# Minibinder design against the antitoxin SocA-like Panacea domain-containing protein from Thermoplasmatales

Target sequence: MSMDYERKILLIGFLKYIGFNRKKIMQEDIDNRIKVQKLVYFGKALGLPLDYDFNLYLYGPYSSGLTKDYFNISDEEWANGKIDIPANVSDLLKQLKGRDALFLEIAATLHSIKTANPDASEDLLINIVTDIKSERLNGKSEAHKYVRDTFNFLKKVKLL

Starting binder sequence: DEELSAEEFIKRMVRKFKKFQKKVEKKFGDFDFPEKYQEMFNLMYSIAINSVQNGEHNSSSVDKIESKVDSLLDY

Predicted starting complex, target first:
């Protein structure tokens, strides 16, 4: 079994865990693609063996390797996909998997930047992300509060 | 080299981030771009934050980031 096959089998197990079926992954849906990227990002951050390299980009942390695997799943591979998820990781992921793509993008962006810059002040990070994501946060009248609330959620669930 | 307030430095850095994002989006679209451009976003965020934290918020730091970006886009 190749390294690429083992990684893909674990990915498929994770996709099933977060509620994807074969039909859903074959649909063209940008929100689903964003959600998968961010939920796999958090799964890896929580210690799951999801061997993808993430870098911060337009829609938050992104892995091109994940995109490649996501669009290259056969029916046989789908059937064999599985992953073990410890109960404590499962409890945290349940609080994320119901969130929309915008929330997950902002959450993953904040998590990635804070993790890479652990001494950065919360206010500095919240202000930077609010300003950079202003077009994504359309209407911006409450955009700063949205970003701050997302940051506080991450602290509450111990992801930060 | 111009000393900048932290607020003015952040505004200039945000302007550079948005300009870079637009260039990458125009060149590659939303999802199919070389990994080296992904790593540049991480670098830009880290430099902006570290410059403010270290009191190094000046025009030279802004120009350094823009120069690096331009070299990667092959102007």
């Amino acid at each position: 079994m190749s390294m690429d096959y083992e990684r893909k089998i674990l990915l498929i197990g994770f996709l099933k865990y977060i509620g994807f079926n074969r039909k859903k992954i074959m649909q063209e849906d940008i929100d689903n693609r964003i959600k998968v990227q961010k939920l796999v990002y958090f799964g890896k951050a929580l210690g799951l063996p999801l061997d993808y390299d993430f870098n911060l980009y337009l829609y938050g942390p992104y892995s091109s390797g994940l995109t490649k695997d996501y669009f290259n799943i056969s029916d046989e591979e789908w059937a064999n996909g599985k992953i073990d998820i410890p109960a404590n990781v499962s409890d945290l992921l349940k609080q994320l998997k119901g969130r929309d793509a915008l929330f997950l993008e902002i959450a993953a962006t904040l998590h990635s930047i804070k993790t890479a810059n652990p001494d950065a002040s919360e206010d500095l990070l919240i202000n930077i992300v609010t300003d950079i994501k202003s077009e994504r946060l359309n209407g911006k009248s409450e955009a700063h509060k949205y970003v701050r609330d997302t940051f506080n959620f991450l602290k509450k669930v111990k992801l930060l | 080299d111009e000393e900048l307030s932290a607020e003015e430095f952040i505004k200039r850095m945000v302007r550079k981030f948005k300009k870079f994002q637009k260039k990458v989006e125009k060149k590659f679209g939303d999802f199919d771009f070389p990994e080296k451009y992904q790593e540049m976003f991480n670098l830009m965020y880290s430099i902006a934050i570290n410059s403010v934290q270290n009191g190094e918020h000046n025009s030279s730091s802004v120009d350094k980031i823009e120069s690096k970006v331009d070299s990667l886009l092959d102007y």

All structures and binding effects here are computed rather than measured, and they may be mistaken.

## Helix 2 and the loop before it

The first design changes the binder's helix 2 with I49E. The starting binder has no reliable placement on the target, so the partners of Ile49 are unknown. Following I49E, the binder is predicted to bind less tightly. It still cannot be placed, so contacts do not explain the result. The starting sequence remains the template, the best design so far, on which the next is built.

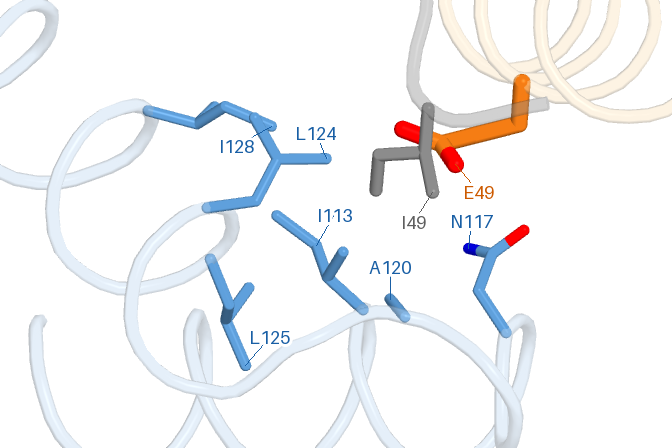
I49E with target Ile113, Leu125 and Ile128, showing the old side chain in gray, the new one in orange and target residues in blue. These views use one predicted model apiece and draw its polar contacts as dashes; the text goes by what most predictions agree on, which may be fewer bonds.

The next design combines I10T in helix 1 with E35V and Q53R in helix 2, again at positions with no assignable contacts. For this binder, the set is predicted to be about neutral for binding. The complex stays too uncertain to interpret, and the changes are not kept.

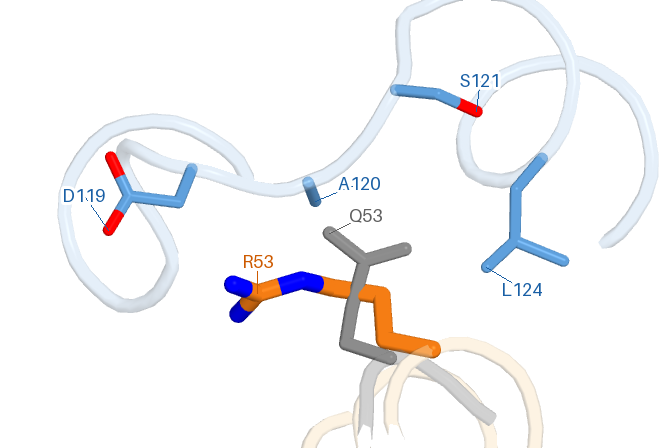
Q53R with target Asp119, Ala120 and Leu124.

Y45F removes the hydroxyl from binder Tyr45, a helix 2 residue whose partners are likewise undefined. Predicted target engagement improves, and this design becomes the template. The binder now takes a defined position, with Phe45 against target Leu56, Ile113, Ile128 and Ile132. This hydrophobic patch probably suits a plain ring because burying a hydroxyl without a hydrogen-bond partner is costly.

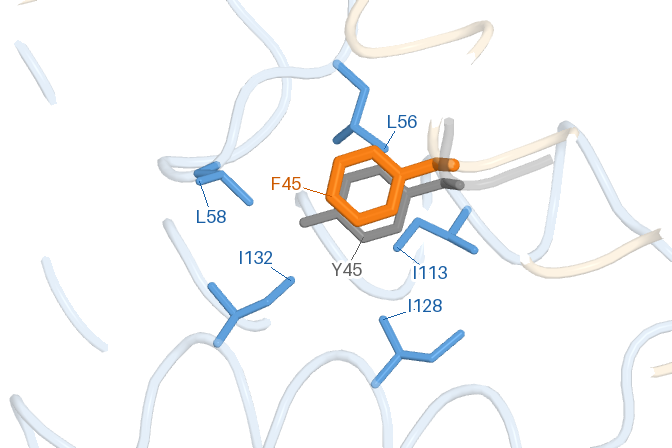
Y45F with target Leu56, Ile113, Ile128 and Ile132.

E7K, F31A and F41M come together. In the template, Glu7 grazes target Lys140, Phe31 in the loop rests on target Tyr59 and Tyr62, and Phe41 lies against target Tyr57. The changes make predicted binding little different and are not kept. Lys7 has no stable partner and Ala31 only brushes target Ser64, but Met41 still covers Tyr57 and binder Gln53 gains target Leu124. These contacts may offset the loss of the loop's ring.

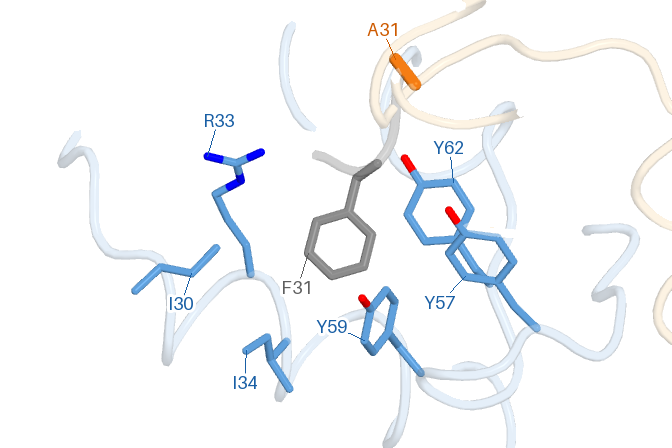
F31A with target Arg33, Tyr59 and Tyr62.

E25D and N42L alter two polar binder residues. Glu25 hydrogen-bonds to target Tyr57, and Asn42 to target Asn55 and the backbone of Leu56. Following these changes, the binder is expected to bind less tightly, so the template stays. The model no longer settles on a placement. Leucine's side chain cannot make asparagine's hydrogen bonds, and aspartate has less reach than glutamate, so either change could be responsible.

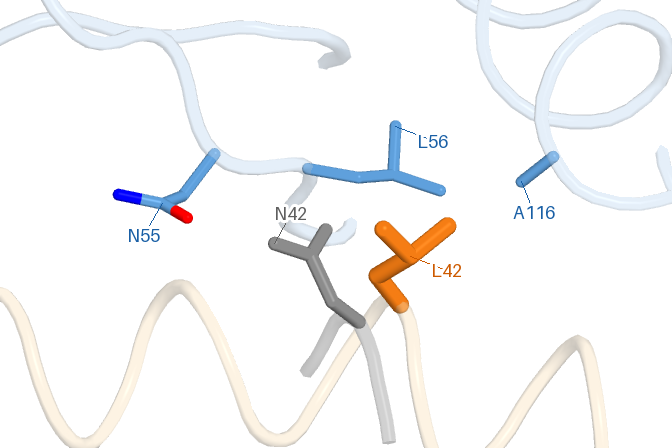
N42L with target Asn55, Leu56 and Ala116.

Another design carries F31M, E35K and F41L. Binder Phe31 contacts target Tyr59 and Tyr62, Glu35 sits near the like-charged target Asp53, and Phe41 meets target Tyr57. The combination is computed to be roughly binding-neutral and is not carried forward. Met31 only skims target Tyr57 and Tyr62, Lys35 finds no lasting partner, Leu41 retains Tyr57, and binder Gln53 again reaches target Leu124. Any relief of charge repulsion seems either small or offset by the other changes.

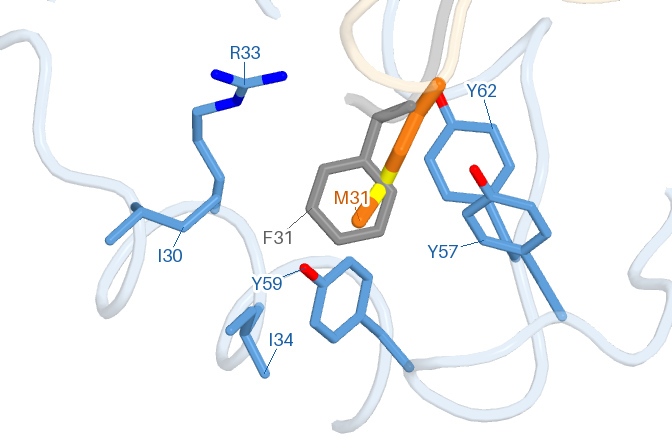
F31M with target Tyr57, Tyr59 and Tyr62.

## Both helices and the target's tyrosine loop

F17Y, S46N and Q53V span helices 1 and 2 of the binder. Phe17 leans on target Leu58, Ser46 just reaches target Asn117, and Gln53 hydrogen-bonds to the backbone of target Ala120. Modelled engagement improves, and all three changes enter the template.

Tyr17 now lies against target Ile132, Asn46 hydrogen-bonds to Asn117, and Val53 rests on target Asp119 and Ala120. Binder Glu25, Phe31 and Ile49 also gain contact with target Leu58, Arg33 and Leu125, respectively. Asparagine's longer reach plausibly helps, but no single change can be given the credit.

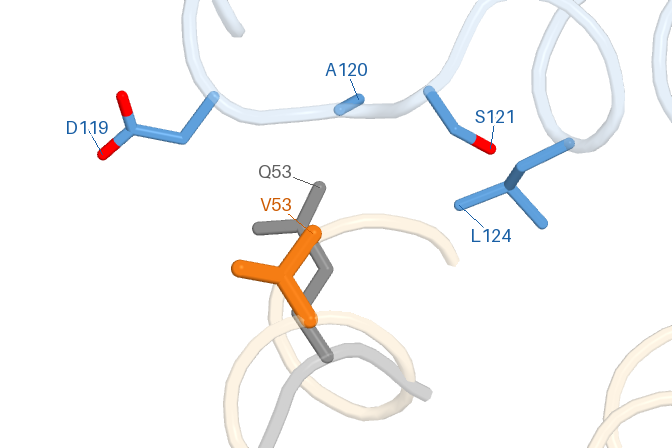
Q53V with target Asp119, Ala120 and Leu124.

The next design combines Y17F, F31E and N46S. In the template, Tyr17 contacts target Ile132, Asn46 bonds to target Asn117, and Phe31 sits among target Ile30, Arg33, Tyr59 and Tyr62. The changes make predicted binding weaker and are dropped. Glu31 forms a salt bridge with Arg33, but Phe17 has no stable partner and Ser46 scarcely reaches Asn117. Binder Phe45, Ile49 and Val53 also lose some packing. The salt bridge apparently cannot make up for this wider loosening.

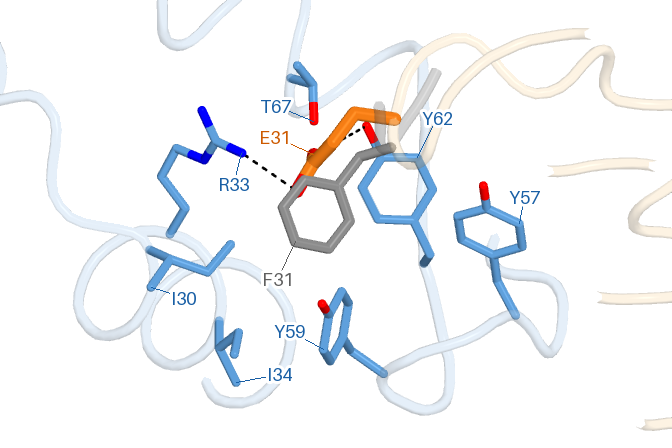
F31E with target Ile30, Arg33, Tyr59 and Tyr62.

F31M and F41Y change binder Phe31, in that same cluster, and Phe41, which meets target Tyr57. Following this pair, the binder is predicted to hold the target less tightly, and the template stays. Tyr41 keeps Tyr57, but Met31 disengages. Binder Lys18 loses its bonds to target Ser134 and Glu135, and binder Asn42 its bond to target Asn55. Since F31M is tolerated in an earlier combination, the cost may come from the new hydroxyl or from Phe31 mattering more in this template.

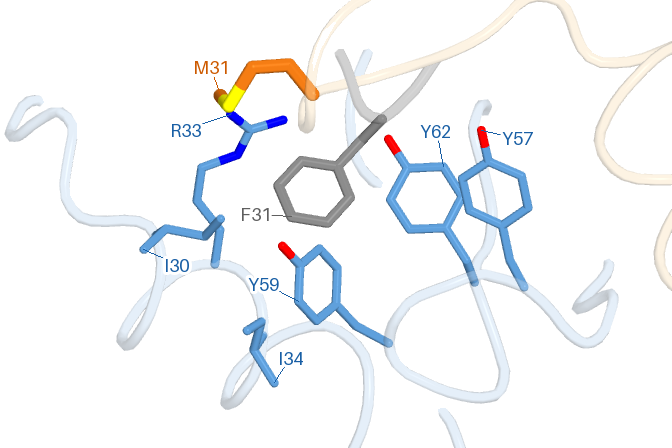
F31M with target Ile30, Arg33, Tyr59 and Tyr62.

K18S shortens a helix 1 side chain. Binder Lys18 lies along target Ile132, hydrogen-bonds to target Ser134 and the Asp131 backbone, and forms a salt bridge with target Glu135. For this binder, K18S is predicted to hinder binding greatly, and it is not kept. The complex loses its defined arrangement. Serine probably cannot replace either lysine's long nonpolar stem or the charged tip that reaches this acidic stretch.

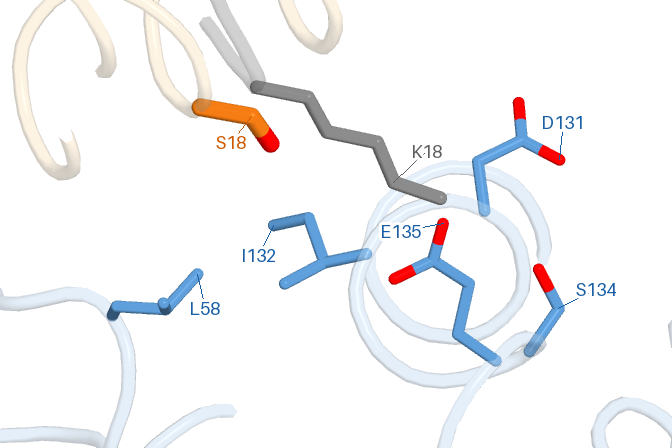
K18S with target Asp131, Ile132, Ser134 and Glu135.

F33V changes the binder's loop, where Phe33 touches target Tyr57 and Leu58 and bonds to Tyr57 through its own backbone. Predicted engagement improves, making this the new template. Val33 sits against target Tyr57 and Tyr62. Binder Val24 gains contact with Tyr57, while binder Asp30 and Gln38 gain hydrogen bonds to target Tyr59 and the Asn55 backbone, respectively. The smaller side chain may let the loop settle more closely, although this model lacks the salt bridge from binder Lys18.

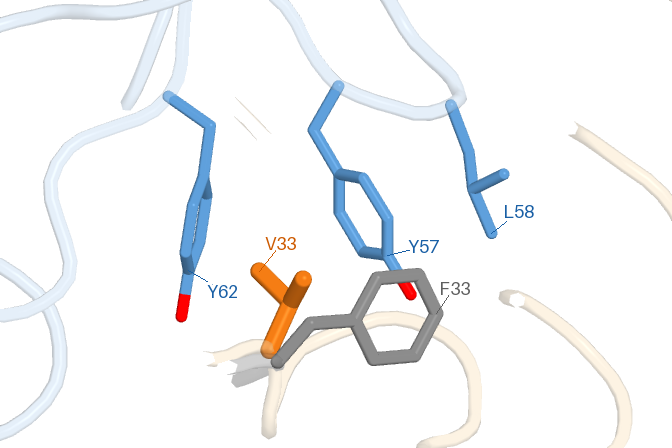
F33V with target Tyr57, Leu58 and Tyr62.

## Around target Ala116 to Glu135

N50K and S61T change binder Asn50, which lightly touches target Asn117, and Ser61 in helix 3, which has no regular target contact. Together they make computed binding stronger, and both join the template. Lys50 hydrogen-bonds to Asn117 and the backbone of target Ala116, while Thr61 remains unengaged. Lysine's reach is the likelier explanation, though neither change is tested alone.

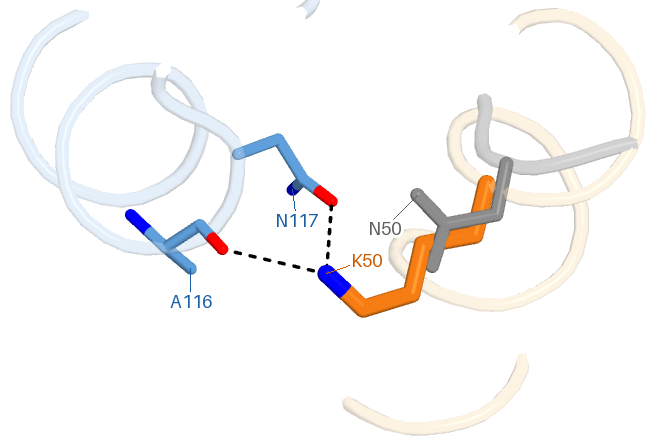
N50K with target Ala116 and Asn117.

Q21R replaces binder Gln21, which rests on target Leu58. Following Q21R, the binder is expected to bind about as tightly as the template, which stays. Arg21 keeps Leu58 and adds a hydrogen bond to the backbone of target Ile132 and a salt bridge with target Glu135. The cost of desolvating and ordering arginine may cancel what these bonds provide.

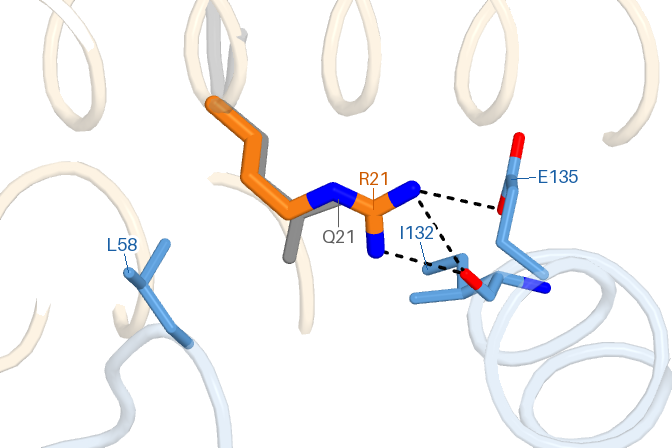
Q21R with target Leu58, Ile132 and Glu135.

Y17F and E25Y both fall in the binder's helix 1, where Tyr17 contacts target Ile132 and Glu25 contacts target Leu58. The pair is predicted to hinder binding and is dropped. Tyr25 keeps Leu58 and binder Gln38 gains target Tyr62, but Phe17 only grazes Ile132. Both designs containing Y17F weaken this contact, suggesting that the hydroxyl helps position the ring, although neither isolates the change.

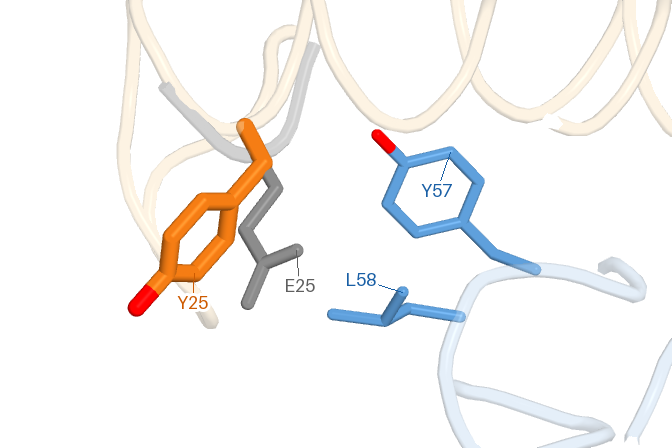
E25Y with target Tyr57 and Leu58.

V14A and V52A trim two binder valines. Val14 lies against target Asp131 and Ile132, and Val52 against target Leu124. Modelled engagement falls far below that of the template, which stays. Both alanines keep their partners, and binder Asp30 and Gln38 gain target Ile30 and Tyr57, respectively, but binder Lys50 loses its bond to target Asn117. The contacts alone hardly explain so large a drop. Alanine may touch the same residues while burying much less surface.

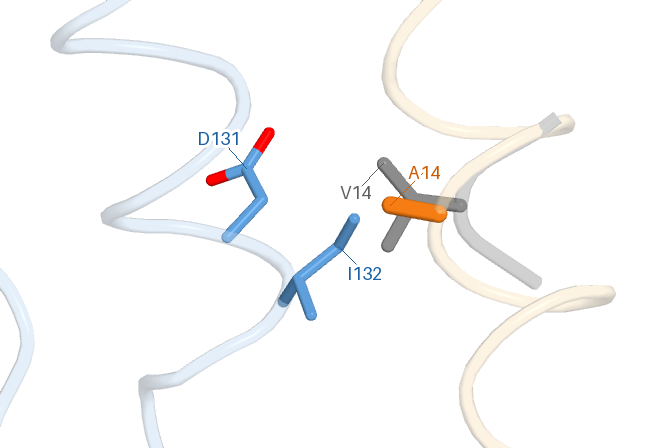
V14A with target Asp131 and Ile132.

Another design pairs S5T with V52A. Binder Ser5 has no consistent target partner, while Val52 meets target Leu124. The changes make predicted binding weaker and are not kept. Thr5 stays unengaged and Ala52 scarcely reaches Leu124, pointing to lost hydrophobic packing. The larger drop in the preceding design suggests that V14A carries its own cost.

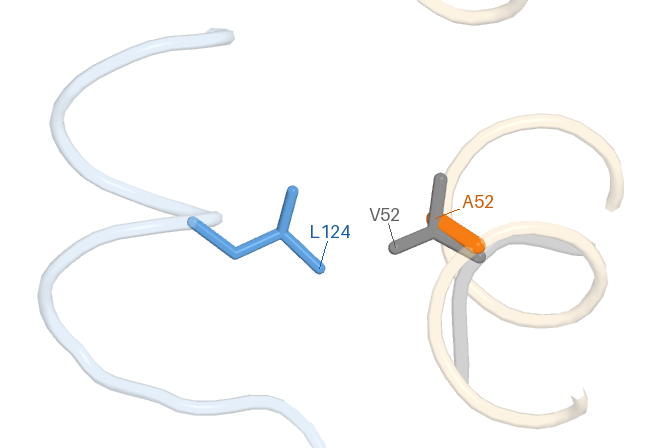
V52A with target Leu124.

## Around target Asn55 and Leu56

N42Q lengthens binder Asn42, which nestles against target Asn55 and Leu56 and hydrogen-bonds to Asn55 and the Leu56 backbone. Following N42Q, the binder is predicted to bind about as tightly as before, and the template stays. Gln42 gives up Asn55 but keeps its packing and backbone bond with Leu56. Compared with the earlier design containing N42L, this suggests that an amide matters more here than its exact length.

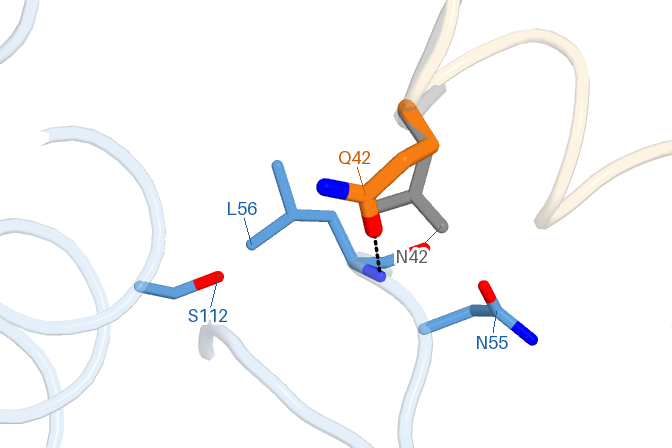
N42Q with target Asn55, Leu56 and Ser112.

## The whole interface

The best design overall carries F17Y, F33V, Y45F, S46N, N50K, Q53V and S61T. It is predicted to bind far better than the starting binder, with a confidently modelled interface.

Final binder sequence: DEELSAEEFIKRMVRKYKKFQKKVEKKFGDFDVPEKYQEMFNLMFNIAIKSVVNGEHNSSTVDKIESKVDSLLDY

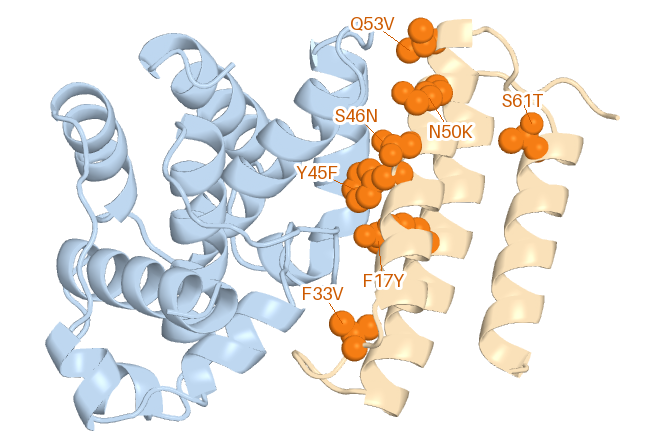
The final complex, with the target in pale blue, the binder in pale orange and side chains that differ from the start as orange spheres.

The predictions favor a hydrophobic center, with binder Phe45 against target Leu56, Ile113, Ile128 and Ile132, and binder Ile49 beside it. Binder Ile10, Val14, Tyr17 and Val52 extend this surface along the target helix from Leu124 to Ile132, and binder Val53 covers target Ala120. At the target's tyrosine loop, the binder does better with a compact valine at position 33, alongside Phe31 and Phe41. Those two rings are replaceable in an early template, but later designs that change them fare worse.

Around this center, the predictions favor polar side chains long enough to reach their partners. Binder Lys18 engages target Asp131, Ser134 and Glu135, with its salt bridge present again in the final model. An amide at binder position 42 meets the target Leu56 backbone, and binder Asn46 and Lys50 bond to target Asn117.

The models argue against a hydroxyl at binder position 45, an acid at 49 and a short side chain at 18. With less certainty, because the changes come in combinations, they also disfavor alanine at 14 or 52, phenylalanine at 17, glutamate at 31 and leucine at 42.